Client: The target is a LysR-family regulatory helix-turn-helix protein from Stigmatella: MDLSAFTVVAAEGSFTRAAIKLGMSQSALSHAMKALEQRLGVRLLSRTTRSVAATEAGEELLKTLRPAFEGIDAGLAQLGRRSASP

The starting nanobody, numbered sequentially, is: QVQLVESGGGLVQPGGSLRLSCAASRSISPTSLVGWYRQAPGKERESVASHEIFGPPAYADSVKGRFTISRDNAKNTVYLQMNSLKPEDTAVYYCTTQRLSTGEESWGQGTQVTVSS

Predicted starting complex, target first:
């Protein structure tokens, strides 16, 4: 949830748009991202005026997360093929 | 790239039920964010339900306890079970997906749901 939510926030560049896609209130999403940053001990998102962007640390994490989501997709698809007989 | 086609809409009386289906032209990646939006005449499109594998489904307050989102990956299909329907649920309902690894987003053309006596 938190890492996928971070990925959506970074892709949208907006807490409002990301919150809508995730089915969360904007305030709940903002608090969840702050809690994530606190747990990791690093700022992942930078807020200016009405926009949001990944920090350098956030971009570095995305370089890991995006391939990780692809790997998870591949692994789960393989499990689905086992349970879904042709 | 992924094409989505909604079906299952129609006219139903208040208190009734409908099950919307969203058929994808290709498999929807398991970690994709899937969702349903609706747009009533003269209103902005609003999120109704969404789900991703890393957490529980999320619902708009107006539909909690009445609507259930689900998916069947073997059939490449996302569902919205709509119970205890009310006139204010009348809208065009759209299915969406977003691939987390790329950000790629897909939308269907919509299916009309009308709740009227």
């Amino acid at each position: 949830m938190d890492l996928s939510a971070f990925t959506v926030v970074a892709a949208e560049g907006s807490f409002t748009r990301a919150a809508i896609k995730l089915g969360m209130s904007q305030s709940a999403l903002s608090h969840a991202m702050k809690a994530l940053e606190q747990r990791l001990g690093v700022r992942l998102l930078s807020r200016t005026t009405r926009s949001v962007a990944a920090t350098e640390a956030g971009e570095e994490l995305l370089k890991t997360l995006r391939p990780a989501f692809e790997g998870i997709d591949a692994g789960l698809a393989q499990l689905g093929r086992r349970s879904a007989s042709p | 790239q992924v094409q989505l086609v909604e079906s299952g809409g129609g006219l139903v009386q208040p208190g009734g039920s409908l099950r919307l289906s969203c058929a994808a032209s290709r498999s929807i990646s398991p970690t994709s964010l899937v969702g349903w939006y609706r747009q009533a005449p003269g209103k902005e499109r609003e999120s109704v339900a969404s789900h991703e594998i890393f957490g529980p489904p999320a619902y708009a307050d107006s539909v909690k306890g009445r609507f259930t989102i689900s998916r069947d990956n073997a059939k490449n299909t996302v569902y919205l079970q709509m119970n205890s329907l009310k006139p204010e649920d009348t809208a065009v309902y759209y299915c969406t997906t977003q691939r987390l690894s790329t950000g790629e987003e897909s939308w269907g053309q919509g299916t009309q749901v009308t709740v009227s006596s």

Consultant: All structures and binding changes here are computed, and none is measured in the lab.

Client: What does Q98P/E105R do to the binder's CDR3?

Consultant: It is predicted to bind far more weakly, with no reliable pose. In the parent, Q98 hydrogen-bonds to target K21 and E105 forms a salt bridge with it. Proline cannot make that bond, and arginine probably repels the lysine.

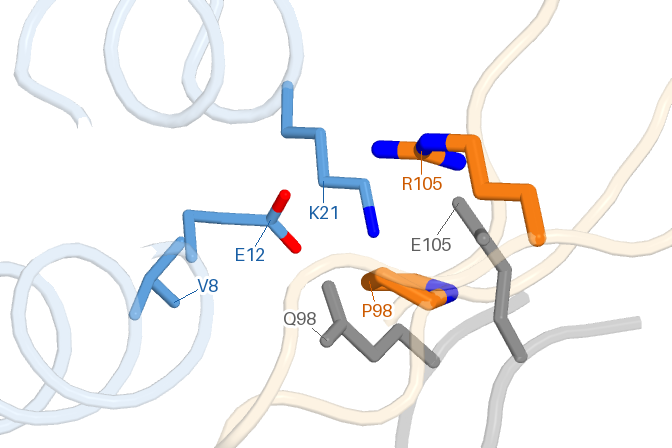
Q98P/E105R overlaid on the parent's pose near target V8, E12 and K21, with old side chains gray, new ones orange and target residues blue. Each close-up shows one of several predicted models, with close polar atoms joined by dashes; the text follows the consensus of the predictions, so the two can differ.

Client: And F54D/R99I?

Consultant: A much weaker binder is expected, and its placement is uncertain. CDR2's F54 normally lies against target S4, F69 and I72, a largely hydrophobic patch unlikely to suit aspartate. Isoleucine also cannot keep R99's salt bridge to target E70.

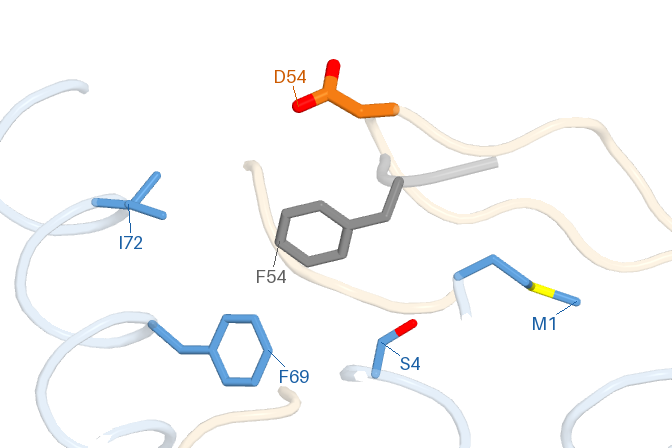
F54D beside target M1, S4, F69 and I72.

Client: How about G55F/S101L?

Consultant: This is predicted to bind much more weakly, without a dependable pose. Binder G55 has no steady contact to lose, but S101 hydrogen-bonds to target E70, which leucine's side chain cannot do.

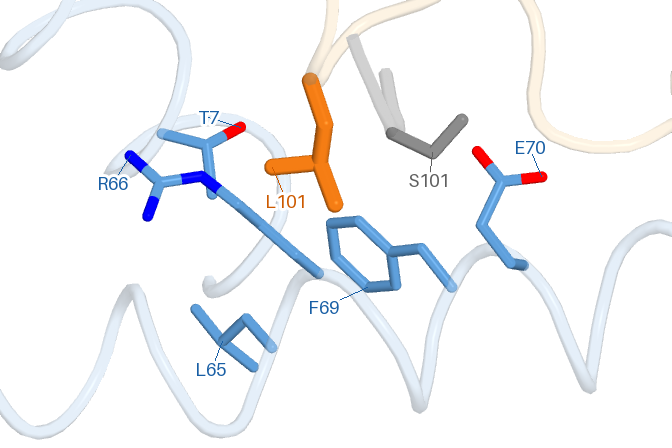
S101L near target R66, F69 and E70.

Client: What about S32H/S101N?

Consultant: It is expected to be a far weaker binder, with its docking unresolved. CDR1's S32 has no lasting target contact, and asparagine could in principle hydrogen-bond to target E70 as serine does. Added bulk is one possible cause.

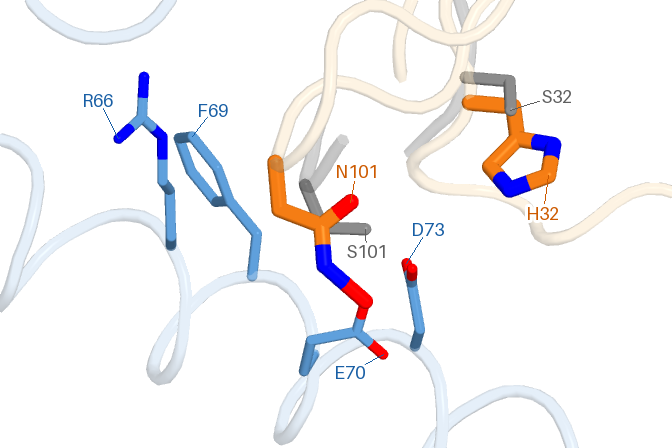
S32H/S101N near target R66, F69, E70 and D73.

Client: And L100W/S101R?

Consultant: The prediction is much weaker binding and no trustworthy pose. Binder L100 rests on target S4 and F69, with S101 against target E70. Arginine could complement that glutamate, but two larger neighbors may crowd the loop.

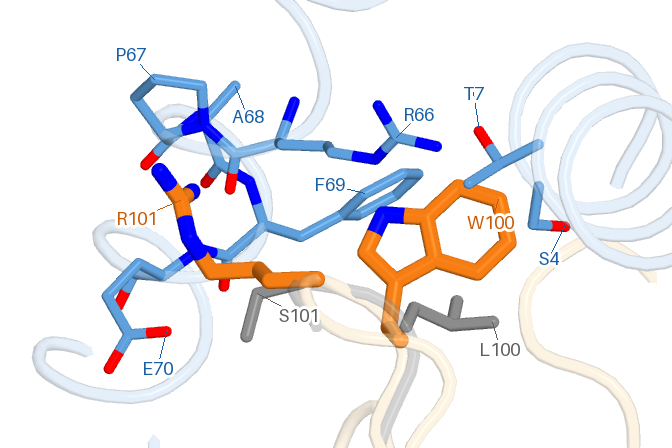
L100W/S101R overlaid on the parent's pose near target S4, F69 and E70.

Client: What happens with T31R/L33W in CDR1?

Consultant: It is predicted to bind far more weakly and finds no convincing position. The parent's T31 nestles against target I72 and D73, hydrogen-bonding to D73 through both backbone and side chain, while L33 touches target K21. The bigger replacements may not fit.

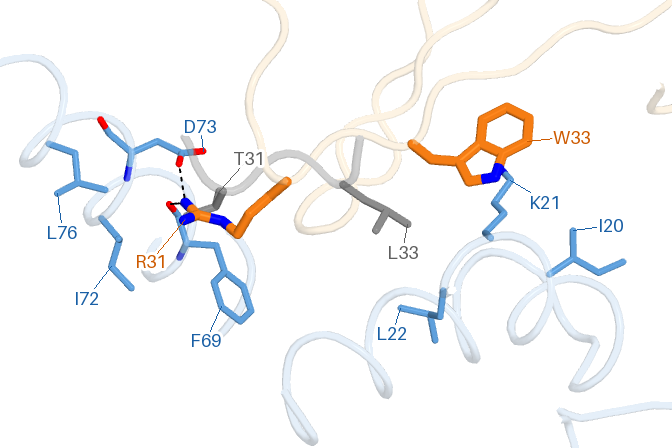
T31R/L33W near target K21, I72 and D73.

Client: How does G55R/L100M fare?

Consultant: It is expected to be a stronger binder and becomes the parent. R55 reaches target M1 and M24, where glycine had no steady partner. M100 keeps leucine's contacts with target S4 and F69 and adds T7 and V8, perhaps because an unbranched chain follows the surface better. Either substitution could be responsible.

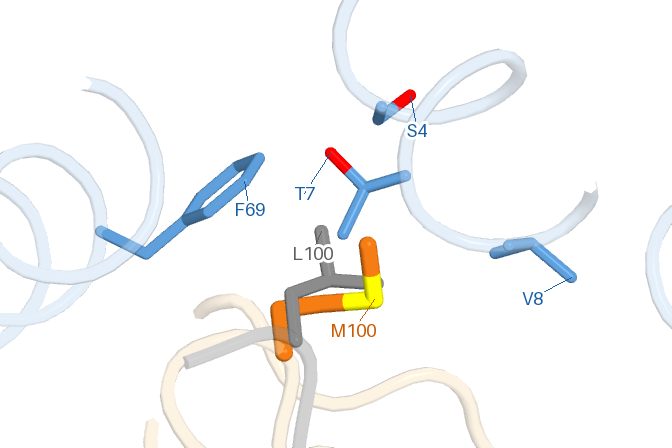
L100M among target S4, T7, V8 and F69.

Client: What does the next round, S29G/M100F, give?

Consultant: A weaker binder is expected. Glycine gives up the hydrogen bond from CDR1's S29 to target D73. F100 still meets target S4, V8 and F69 but misses T7, so a rigid ring may fit less well than methionine.

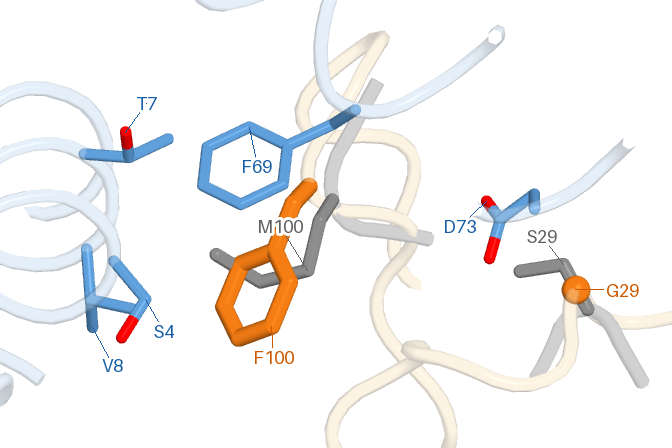
S29G/M100F with target S4, T7, V8, F69 and D73.

Client: And S29G/L33I?

Consultant: Predicted binding is about unchanged, so the parent stays. The hydrogen bond to target D73 goes again, while I33 touches target V8 as well as K21. The effects may cancel, or both may be small.

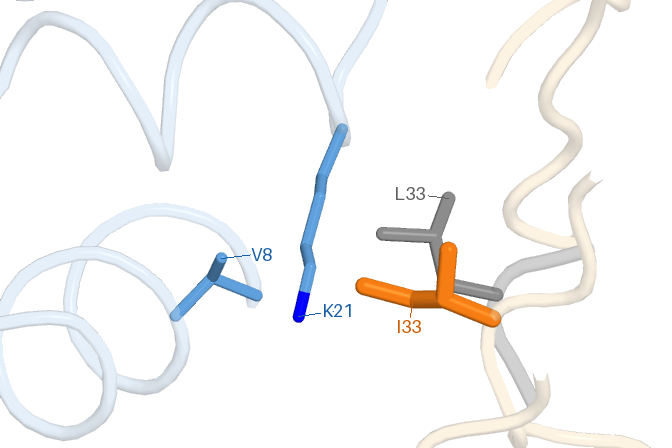
L33I beside target V8 and K21.

Client: What about F54V/A58Y in CDR2?

Consultant: It is expected to be a much weaker binder. F54 now covers target M1, S4 and F69, and valine holds none of them, probably being too short. Y58 merely keeps alanine's contact with target G23.

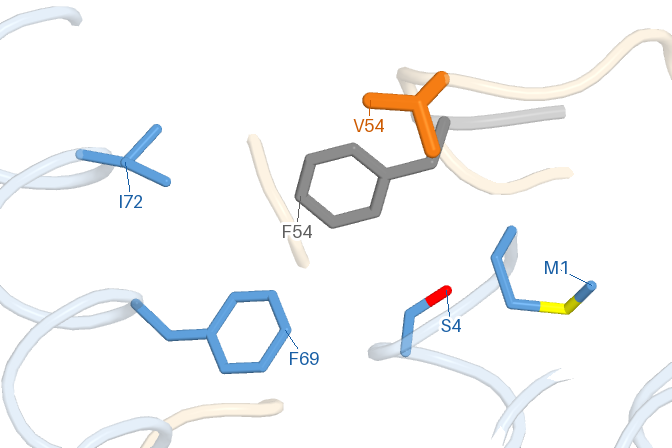
F54V near target M1, S4, F69 and I72.

Client: How does Q98L/G103R turn out?

Consultant: This pair is predicted to bind more tightly and is carried forward. L98 trades a hydrogen bond to target K21 for nonpolar contact with A11. R103 replaces a glycine with no steady contact, lying along target T7, A11 and L62 and forming a salt bridge with E59. Arginine's long stem and charged tip plausibly suit that mixed surface.

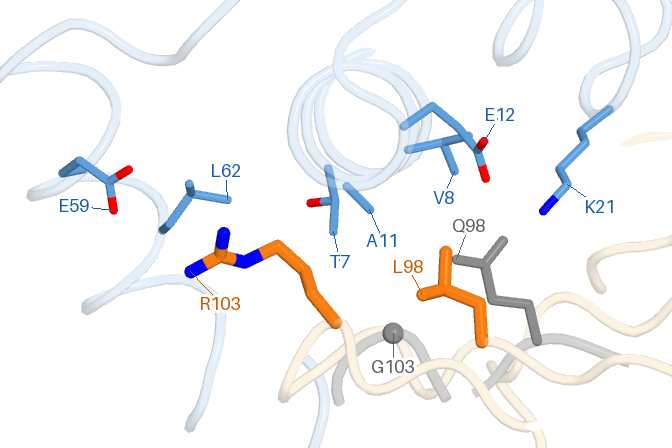
Q98L/G103R near target T7, A11, K21, E59 and L62.

Client: And L98V/T102V?

Consultant: Far weaker binding is predicted. The shorter V98 loses target A11 and only grazes K21, suggesting that reach matters here. Binder position 102 stays peripheral, brushing target E70 instead of R66. Binder S29 also loses its hydrogen bond to target D73.

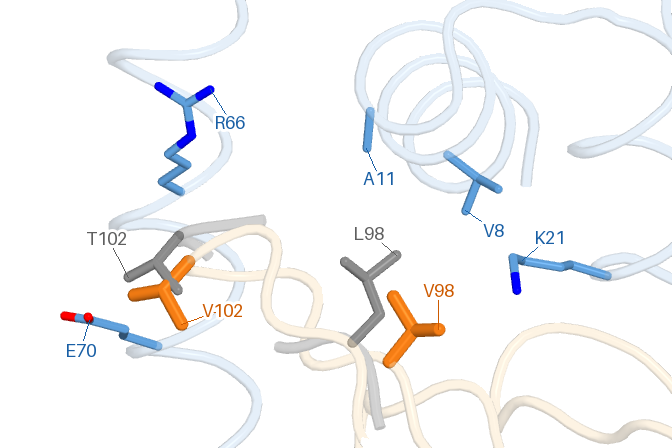
L98V/T102V near target A11, K21, R66 and E70.

Client: What does F54K/T102I do?

Consultant: It is expected to be a far weaker binder, with no settled pose. T102 has little contact to lose, so suspicion falls on lysine bringing charge where F54 meets target M1, S4 and F69.

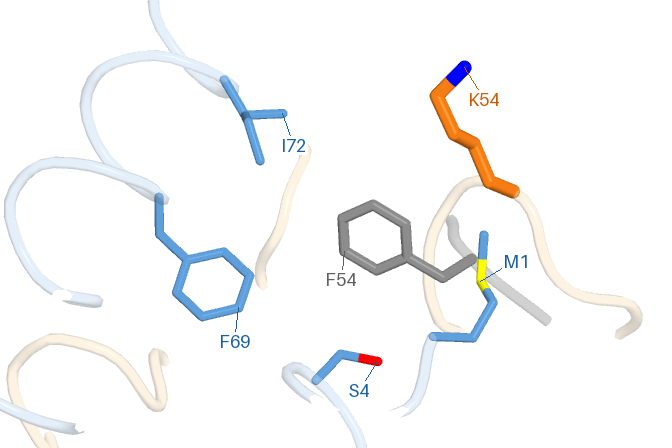
F54K overlaid on the parent's pose near target M1, S4, F69 and I72.

Client: How about S29P/E52S?

Consultant: It is predicted to bind about as well as the parent, which stays. P29 still leans on target D73 without the hydrogen bond, and CDR2's S52 drops glutamate's bond to target S4. Neither bond seems essential.

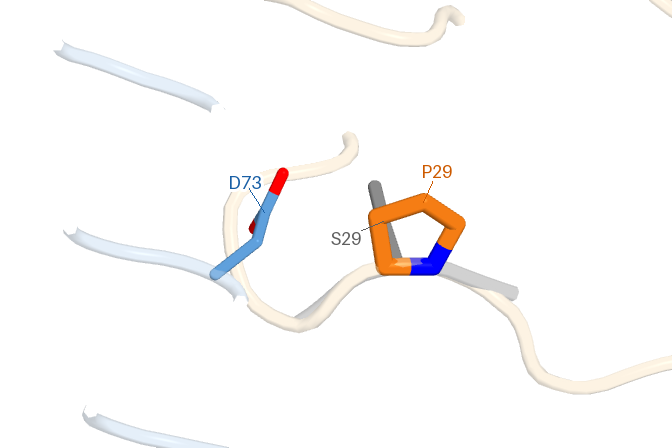
S29P beside target D73.

Client: And L33I/E52S?

Consultant: A stronger binder is expected, and it becomes the parent. The contacts do not readily explain why: I33 only skims target V8, K21 and L22, and S52 has no steady partner, although binder L98 gains target V8. Each substitution earlier appeared in a neutral pair, so neither earns sole credit.

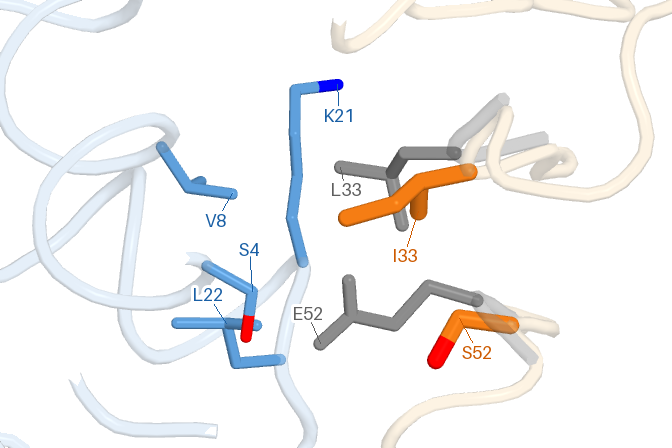
L33I/E52S near target S4, V8, K21 and L22.

Client: What happens with T31S/R103G?

Consultant: It is predicted to bind more weakly. S31 keeps both hydrogen bonds to target D73 but, lacking threonine's methyl, loses the packing against F69, I72 and D73. G103 gives up arginine's hold on target T7, A11 and L62. Both losses point to the value of nonpolar contact.

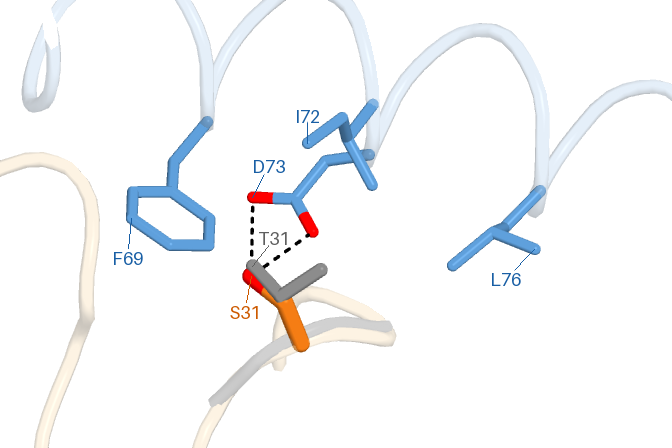
T31S near target F69, I72, D73 and L76.

Client: And S29H/R103Y?

Consultant: This is expected to be a much weaker binder. H29 touches target D73 without hydrogen-bonding, and Y103 keeps target A11 but loses T7 and L62. Binder Y37 and R55 also lose their hydrogen bonds to target K21 and L22, respectively.

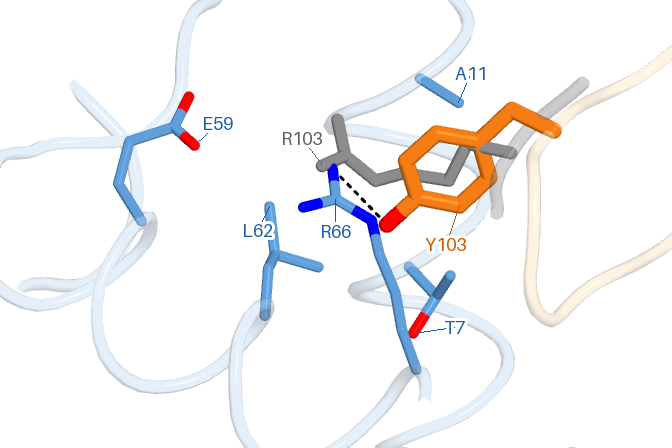
R103Y near target T7, A11, E59, L62 and R66.

Client: What about I33L/R103Y?

Consultant: Weaker binding is predicted. L33 rests on target K21, while Y103 meets target V8, A11 and E12, hydrogen-bonding to E12. That apparently does not make up for losing target T7 and L62, along with the bonds from binder Y37 and S50 to target K21.

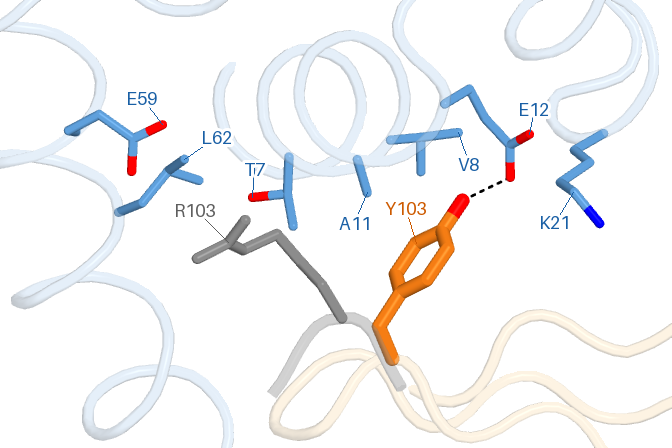
R103Y near target T7, V8, A11, E12 and L62.

Client: How does S50G/F54M fare?

Consultant: It is predicted to bind far more weakly. CDR2's S50 packs against target K21 and hydrogen-bonds to its backbone, and glycine does neither. M54 keeps target S4 but loses F69, suggesting that a flexible chain cannot stand in for the ring.

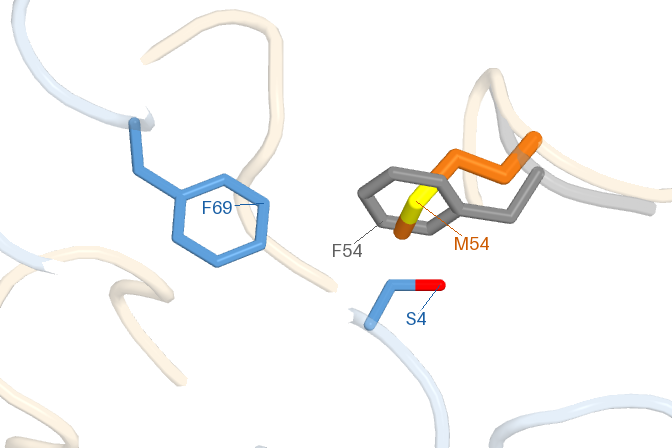
F54M beside target S4 and F69.

Client: Which design comes out best overall?

Consultant: The one carrying L33I/E52S/G55R/Q98L/L100M/G103R is expected to be a much stronger binder than the start, with a confidently modelled interface: QVQLVESGGGLVQPGGSLRLSCAASRSISPTSIVGWYRQAPGKERESVASHSIFRPPAYADSVKGRFTISRDNAKNTVYLQMNSLKPEDTAVYYCTTLRMSTREESWGQGTQVTVSS

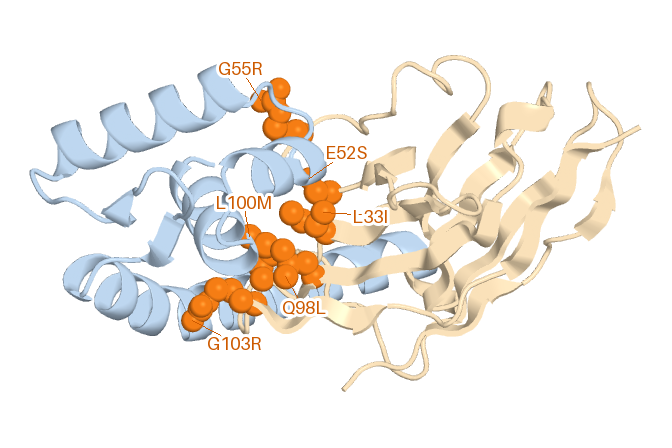
The final complex, with the target pale blue, the binder pale orange and side chains that differ from the start as orange spheres.

Client: So what does this target want from a binder?

Consultant: The predictions favor broad nonpolar coverage of target S4, T7, V8, A11, L62 and F69. On the binder, that means phenylalanine at 54, leucine's reach at 98, flexible methionine at 100 and a long arginine at 103, whose salt bridge to target E59 does not persist. Another arginine, at 55, covers target L22 and M24.

Polar anchors complete the interface. Binder T31 both packs and hydrogen-bonds at target D73, while Y37, S50 and E105 hold target K21. The side-chain hydrogen bonds at binder 29 and 52 look dispensable.

The predictions disfavor replacing binder F54, shortening L98, putting rings at 100 or 103, enlarging T31 or S101, and placing positive charge opposite target K21. All these substitutions come in pairs, so each position's individual role remains an inference.